# Nanobody edits at the surface of 2-C-methyl-D-erythritol 2,4-cyclodiphosphate synthase

The target was 2-C-methyl-D-erythritol 2,4-cyclodiphosphate synthase from Deltaproteobacteria, an enzyme of isoprenoid precursor synthesis. The site comprised short helices and their connecting loops, with both aromatic and polar side chains.

Target sequence: MLDNLRIGLGTDAHAFGEASGPIWVGGVQVEHSRNLDGHSDADVLVHALVDALLGALNMGDIGEHFPSSDPQWKGAPSLDFLAWTRDQLEKRGAKILSVDSAIMAQEPRMKPYIGSIRQKLSECLRIEASRVSVKSTTTDYLGFVGRKEGIAAQAVCLLALPEAKKS

Starting nanobody: QVQLVESGGGLVQAGGSLRLSCAASGSNFDTSSVGWYRQAPGKQRELVAAIAGLGMTRYADSVKGRFTISRDNAKNTVYLQMNSLKPGDTAVYYCNLNDYLSSDVYSYWGQGTQVTVSS

Predicted starting complex, target first:
């Protein structure tokens, strides 16, 4: 009965860079005085979500499919990888039952963007927004997030795979 | 040994179309990423389009809506359909295969095929 459920977990972190913002989080531009360092738009939440979904499919992580050493993907928008991941789910008949996520940032304030982020992710995944939860928290000035060295994100998902045929 | 052979280039009037082909020989084509690059005289080589082994595509802004990359894994071939060509598309077009499933694999490049778009 429950043998077709799969859980996935993804995490990501990016350091703030030297240039001015904005930054990308969850496919949404967020105002900030500093950009994020990375080979891509450094969207920490989208990357964590891609890794969660791929993990639930037992497909490894984003770097196994789009290595940072391959210049063909340099600068690609992170939502393109999320849309590609959605296509992998659809090919396999997998259904997203639930997504939960947390953005860890001392700054910028994420609260004004949470609604737009939920909409953007659910639209890209082609699922109801009610299945996508996005939260934010500080770390109370602790660690690299609290020292404003960067931001992090976590995502988990629950998938239903097609049931195996009985023979 | 991976080898790449580009074909389909030539002379075409502005507004016309060409289809480039990149035929690969060797292992790992199905999982490799393949890109089309172009280089005009005196300019840097630039990415035009790329396609992953599982089909994700990307395009340079200058060609979006006009060019389409595709792959046929049964024939180990990647195509670039180029429509609505402009004189600024004139360049040598190169195929690049990145095989990163092998511990010793690097980028492989073809010899290039000339595309010339007359005004």
């Amino acid at each position: 009965m429950l043998d077709n459920l799969r859980i996935g977990l993804g995490t990501d972190a990016h350091a703030f860079g030297e240039a001015s913002g904005p930054i990308w989080v969850g496919g949404v531009q967020v105002e900030h005085s500093r950009n994020l360092d990375g080979h891509s738009d450094a969207d920490v939440l989208v990357h964590a979500l891609v890794d969660a979904l791929l993990g639930a499919l037992n497909m490894g992580d984003i770097g196994e499919h789009f290595p940072s050493s391959d210049p063909q993907w340099k600068g690609a928008p992170s939502l393109d990888f999320l849309a590609w991941t959605r296509d992998q789910l659809e090919k396999r008949g997998a259904k997203i039952l639930s997504v939960d996520s947390a953005i860890m940032a001392q700054e910028p304030r994420m609260k004004p963007y949470i609604g737009s982020i939920r909409q953007k992710l659910s639209e890209c995944l082609r699922i109801e927004a009610s299945r996508v939860s996005v939260k934010s928290t500080t770390t109370d000035y602790l660690g690299f997030v609290g020292r404003k060295e960067g931001i992090a994100a976590q995502a988990v998902c629950l998938l239903a795979l097609p049931e195996a045929k009985k023979s | 040994q991976v080898q790449l052979v580009e074909s389909g280039g030539g002379l075409v009037q502005a507004g016309g179309s060409l289809r480039l082909s990149c035929a690969a020989s060797g292992s790992n084509f199905d999982t490799s990423s393949v890109g089309w690059y172009r280089q005009a005289p005196g300019k840097q080589r630039e990415l035009v389009a790329a396609i992953a082994g599982l089909g994700m595509t990307r395009y340079a802004d200058s060609v979006k809506g006009r060019f389409t990359i595709s792959r046929d894994n049964a024939k180990n071939t990647v195509y670039l359909q180029m429509n609505s060509l402009k004189p600024g598309d004139t360049a040598v077009y190169y195929c690049n295969l990145n095989d990163y499933l092998s511990s010793d694999v690097y980028s492989y490049w073809g010899q290039g095929t000339q595309v010339t778009v007359s005004s």

All structures and effects on binding were computed predictions, not measurements. Numbering ran sequentially along each chain, without an antibody scheme. Each candidate was made from, and compared with, the best design so far, called the reference. All edits were in the nanobody.

## CDR2 and the CDR3 edge

The first candidate carried G53->P in CDR2, where the glycine had no steady target contact. The predicted verdict was improved binding, and this became the reference. P53 made no steady contact either, so the proline may have helped by restricting the loop to a suitable shape.

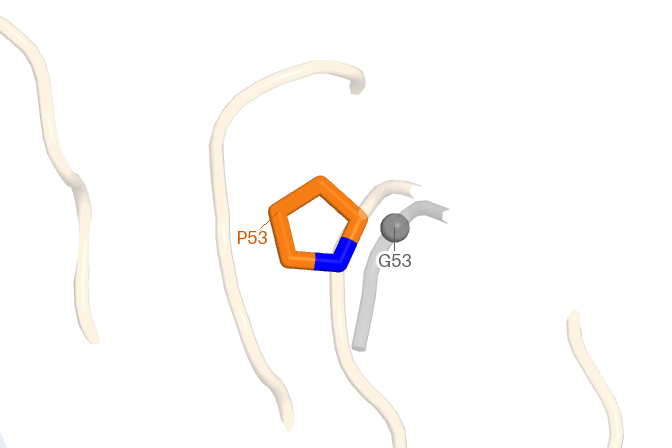
G53->P, with no target residue near enough to draw; close-ups show old side chains in gray, new ones in orange and target residues in blue. Here and below, any dashes link polar atoms that lie close in one sampled model; the description keeps to bonds found in a majority of the models.

A52->I enlarged a CDR2 alanine that lay against target W73. In modelled binding, the variant was severely impaired. No reliable complex emerged, suggesting too little room beside the tryptophan for a branched side chain.

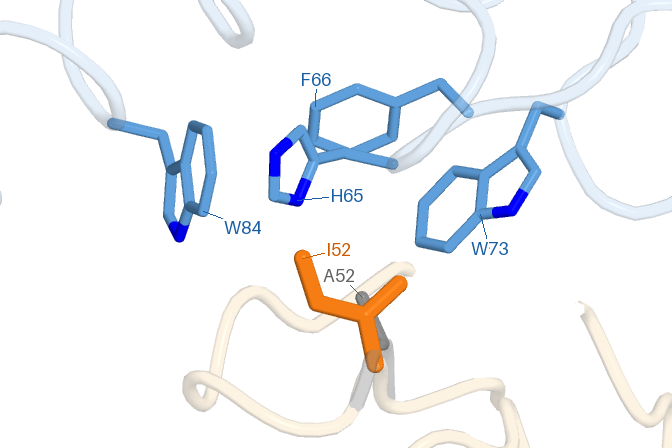
A52->I with target H65, F66, W73 and W84.

L54->M + Y100->R changed two loops. In CDR2, L54 rested on target W84 and hydrogen-bonded to it through the backbone; in CDR3, Y100 touched target P67 and D70 and hydrogen-bonded to D70 and W73. The pair undermined the predicted interaction. M54 touched target M59 and W84, while R100 kept target P67 and bonded to the target E64 backbone. The earlier hydrogen bonds were gone, a possible cost that could not be assigned to either edit.

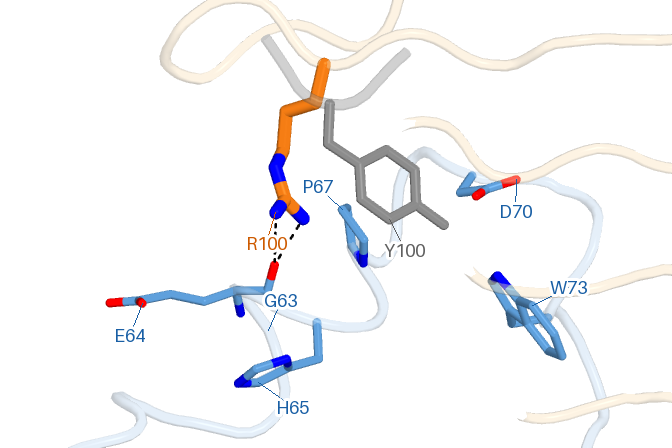
Y100->R with target E64, H65, P67, D70 and W73.

M56->I + R58->Y altered two CDR2 residues. M56 nestled among target F66, W73, D80, F81 and W84, while R58 touched target A76 and hydrogen-bonded to the target backbone at Q72 and K74. The prediction was sharply reduced binding, without a dependable docking arrangement. Either a poorer fit among the aromatics or loss of the arginine's bonds could have been responsible.

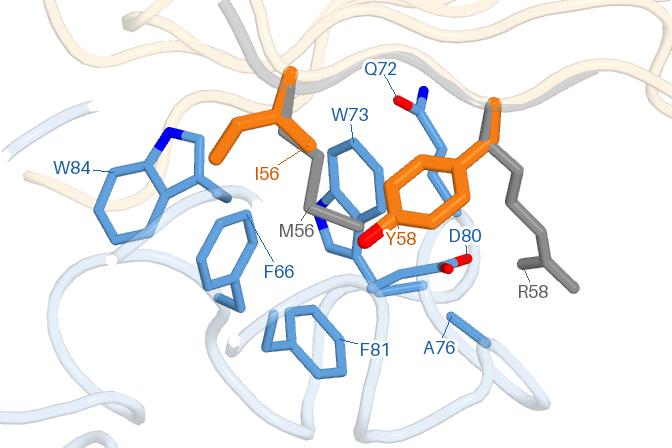
M56->I + R58->Y laid onto the reference pose, with target F66, Q72, W73, A76 and W84.

L54->F put a ring in place of the leucine on target W84. The computed verdict was much weaker binding. The binder's placement became uncertain, perhaps because this spot could not accommodate a broad, rigid side chain.

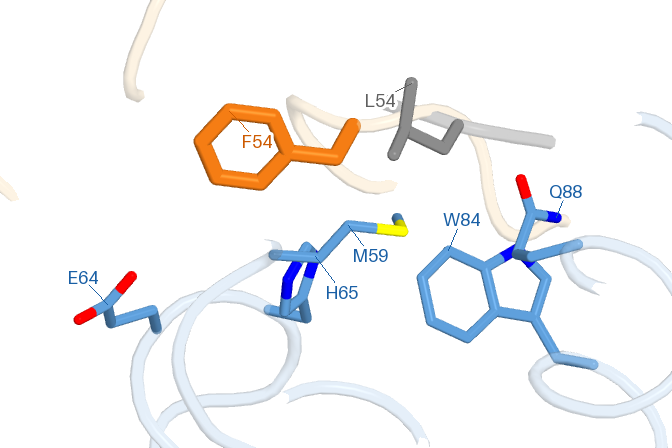
L54->F with target M59, H65, W84 and Q88.

## The surface facing target Q72 and W73

G35->L added a side chain to a CDR1 glycine that only grazed target Q72. Predicted binding was greatly impaired, and no credible pose was found. The leucine probably occupied space that the target glutamine needed.

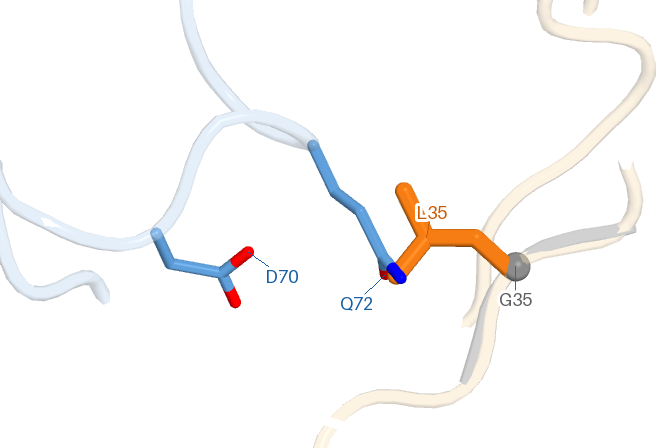
G35->L laid onto the reference pose, with target D70 and Q72.

A52->F returned to the alanine against target W73. The edit badly undermined the modelled interaction, leaving the complex ill-defined. With both isoleucine and phenylalanine disfavored, limited space was the simplest explanation.

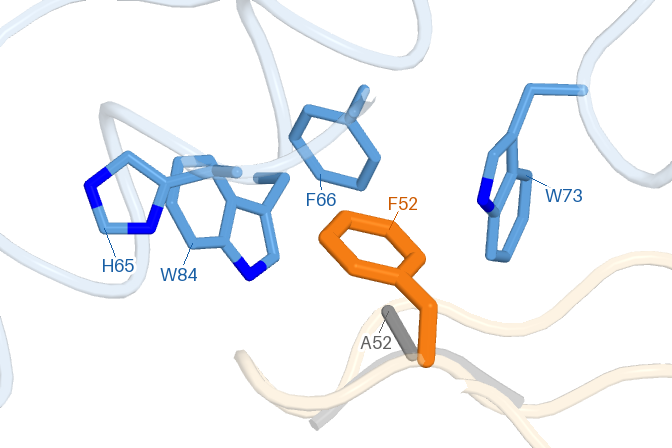
A52->F laid onto the reference pose, with target H65, F66, W73 and W84.

G35->D placed an acid at the glycine beside target Q72. The predicted call was a large loss of binding, again without a trustworthy pose. Since polar and nonpolar replacements fared alike, crowding seemed the common cause, although repulsion from target D70 may have added to it.

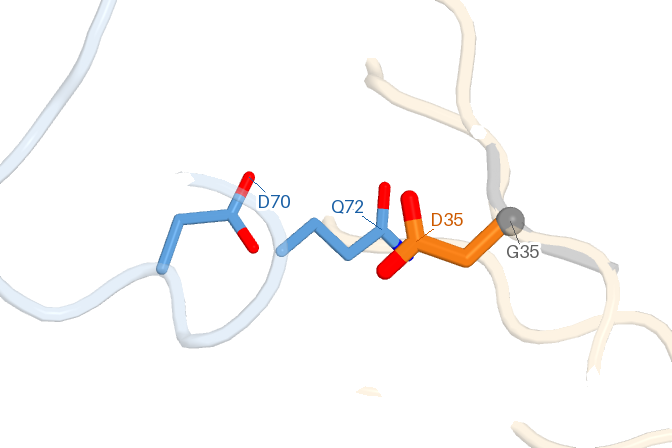
G35->D laid onto the reference pose, with target D70 and Q72.

V34->T + N98->H changed a CDR1 valine in marginal contact with target Q72 and a CDR3 asparagine that lay against and hydrogen-bonded to target D70. The verdict was reduced predicted binding. T34 remained marginal, and H98 touched target D70 and Q72 without the hydrogen bond. Binder N96 also lost its bond to target Q72. These losses plausibly mattered, though neither edit was isolated.

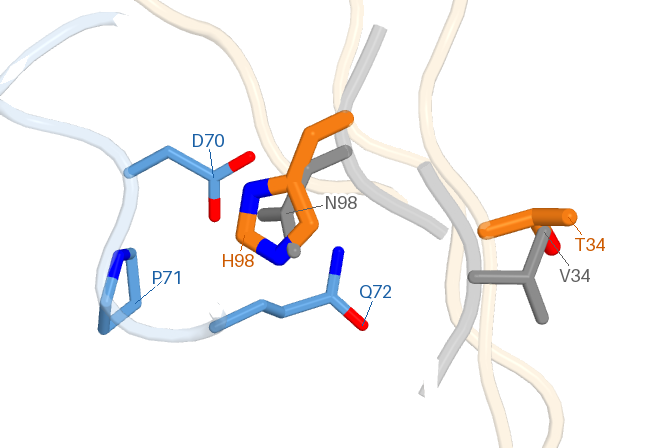
V34->T + N98->H with target D70, P71 and Q72.

I51->S shortened a CDR2 residue that scarcely reached target W73. In computed binding, the variant was impaired. S51 was equally peripheral, and the backbone of binder L54 gained hydrogen bonds to target Q88 and K91. The contacts did not explain the decline; the isoleucine may have supported the loop from within.

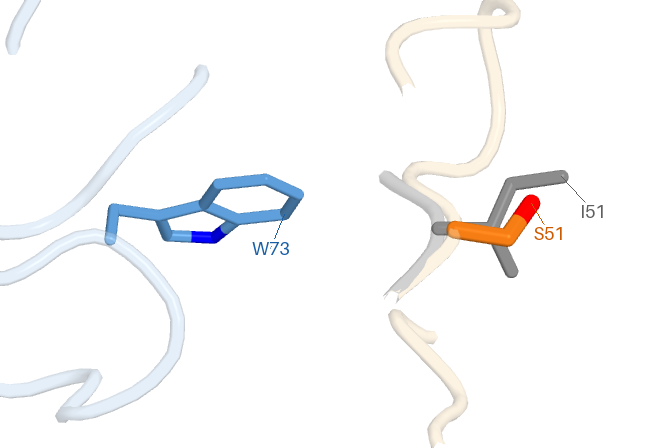
I51->S with target W73.

## CDR3 and the aromatic patch

Y100->V removed the ring that touched target P67 and D70, along with the hydrogen bonds to target D70 and W73. The predicted interaction was essentially undisturbed, and the reference was retained. V100 touched only target P67, and binder N98 no longer packed against target D70. The tyrosine's bonds thus appeared dispensable, making their loss a less likely explanation for L54->M + Y100->R.

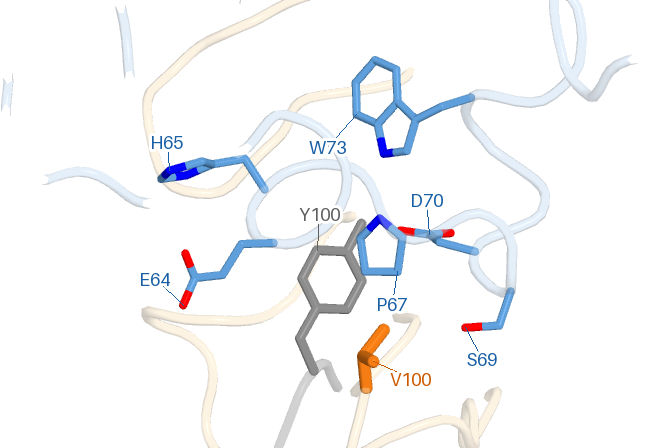
Y100->V with target P67, S69, D70 and W73.

M56->I was then tested alone, at the methionine surrounded by target F66, W73, D80, F81 and W84. The model predicted far weaker binding and offered no secure pose. Isoleucine branches next to the backbone and has less reach, so it probably fitted this patch poorly. This edit could by itself account for the result of M56->I + R58->Y.

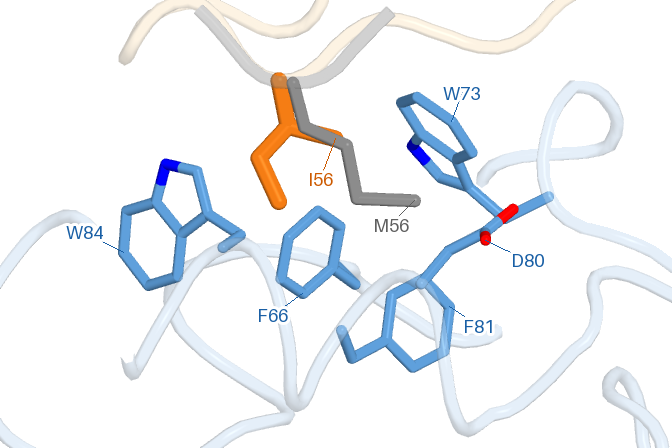
M56->I with target F66, W73, D80, F81 and W84.

I51->Y + V105->R replaced the isoleucine at the fringe of target W73 and a CDR3 valine resting on target P67 and S69. The computed verdict was greatly reduced binding, with no convincing complex. Tyrosine may have distorted CDR2, or arginine may have spoiled a small nonpolar contact; the pair did not distinguish these possibilities.

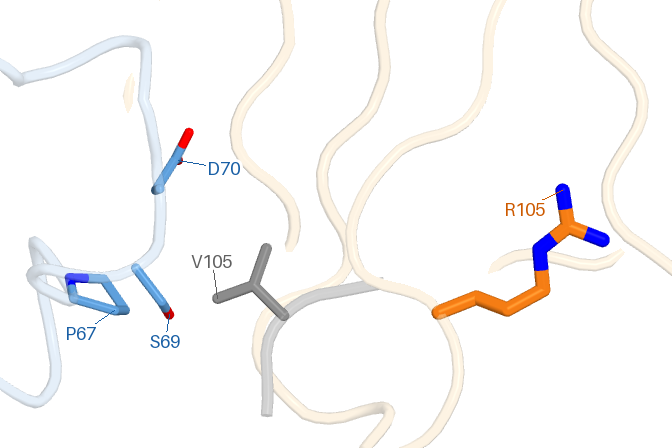
V105->R laid onto the reference pose, with target P67, S69 and D70.

M56->F + D99->E changed the methionine in the target's aromatic patch and a CDR3 aspartate with no steady target contact. Predicted binding was improved, and this candidate became the reference. F56 kept all the methionine's partners, binder R58 gained a hydrogen bond to the target W73 backbone, and E99 made no lasting contact. A ring among aromatic rings was a plausible source of the gain, but an indirect contribution from E99 could not be excluded.

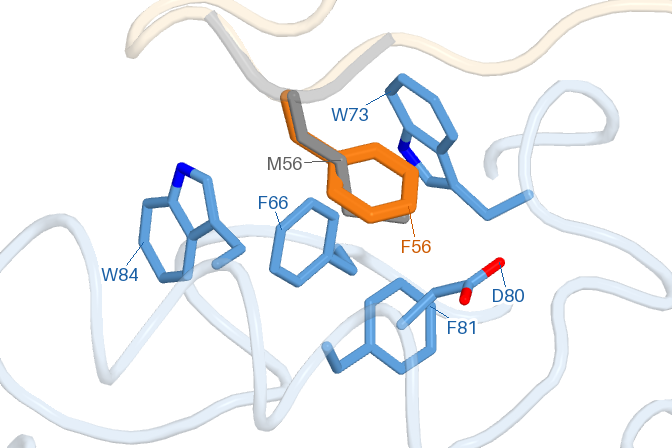
M56->F with target F66, W73, D80, F81 and W84.

## The polar contacts and the adjoining CDR2 residues

S33->T added a methyl group to a CDR1 serine that hydrogen-bonded to target D70 and Q72 and touched target W73. The edit strongly undermined the predicted interaction. T33 kept only the tryptophan contact. The backbone bond from binder G35 to target Q72 also vanished, as did the packing of binder A50 on target W73 and binder N98 on target D70. The methyl probably displaced a closely fitted network.

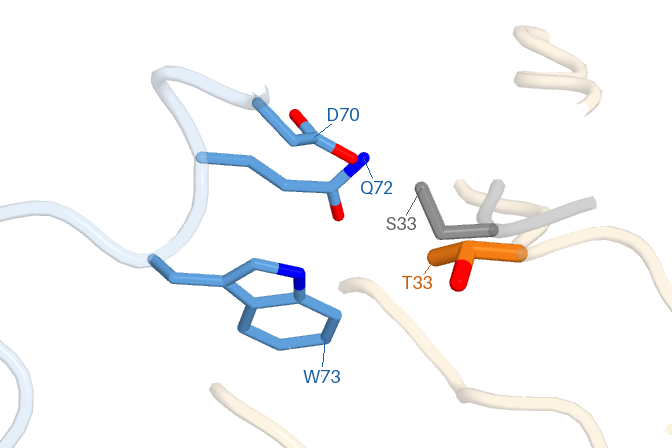
S33->T with target D70, Q72 and W73.

N96->V replaced a CDR3 asparagine that hydrogen-bonded to target Q72. Predicted binding was about the same, and the reference stood. V96 hardly reached the glutamine, but binder framework residues Y37 and L47 now packed against it, perhaps offsetting the lost bond.

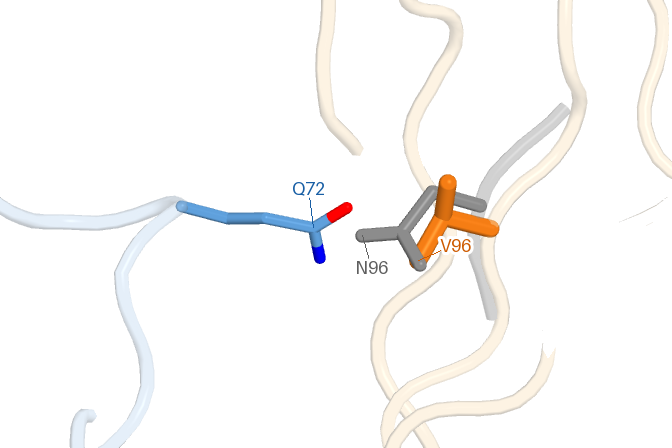
N96->V with target Q72.

F56->V + R58->H shortened both the ring in the aromatic patch and the arginine that touched target W73 and A76 and bonded to the target backbone from Q72 to K74. The modelled verdict was much weaker binding, with no reliable placement. Valine shared isoleucine's early branching, and histidine lacked arginine's reach, so either could have contributed.

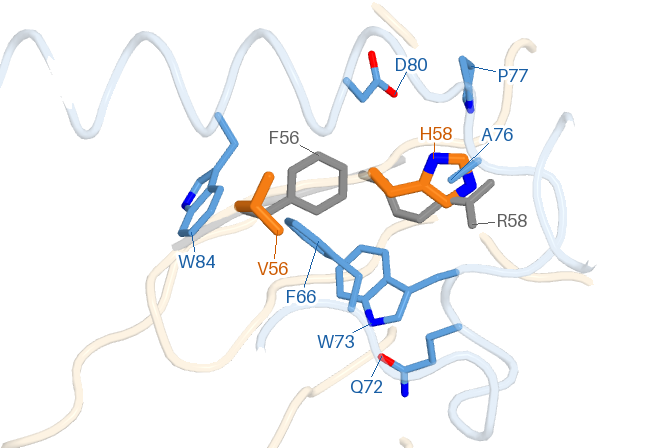
F56->V + R58->H with target F66, Q72, W73, A76 and W84.

## The interface as a whole

The best design carried G53->P + M56->F + D99->E. Its interface was confidently modelled, and its predicted binding was far better than that of the starting nanobody.

Final nanobody: QVQLVESGGGLVQAGGSLRLSCAASGSNFDTSSVGWYRQAPGKQRELVAAIAPLGFTRYADSVKGRFTISRDNAKNTVYLQMNSLKPGDTAVYYCNLNEYLSSDVYSYWGQGTQVTVSS

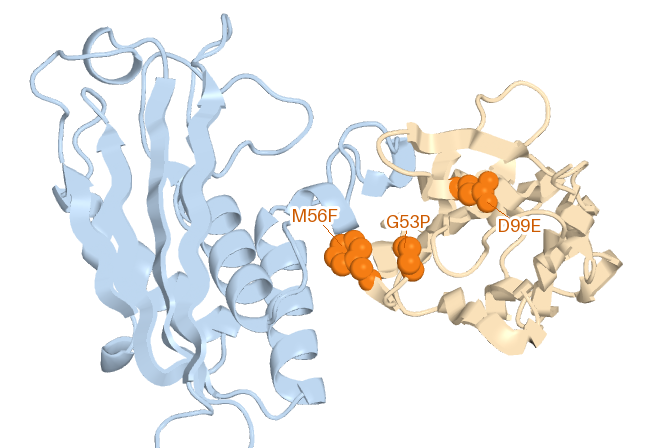
The final complex, with the target in pale blue, the binder in pale orange and side chains that differ from the start as orange spheres.

The predictions favored a long or aromatic nonpolar side chain at binder position 56, facing target F66, W73, F81 and W84, and disfavored early branching there. In the same loop they favored proline at 53, isoleucine at 51 and leucine at 54 against target W84. Binder R58 tied CDR2 to the target backbone, although it was never edited alone.

Around target D70, Q72 and W73, the predictions favored small binder residues: serine at 33 for hydrogen bonding, glycine at 35 and alanine at 52. Binder N98 supplied a further bond to target D70 and V105 rested on target P67, but both were changed only in pairs. Binder positions 96 and 100 each tolerated valine. The main things to avoid, according to the predictions, were added bulk at binder positions 33, 35 and 52, phenylalanine at 54, and isoleucine at 56.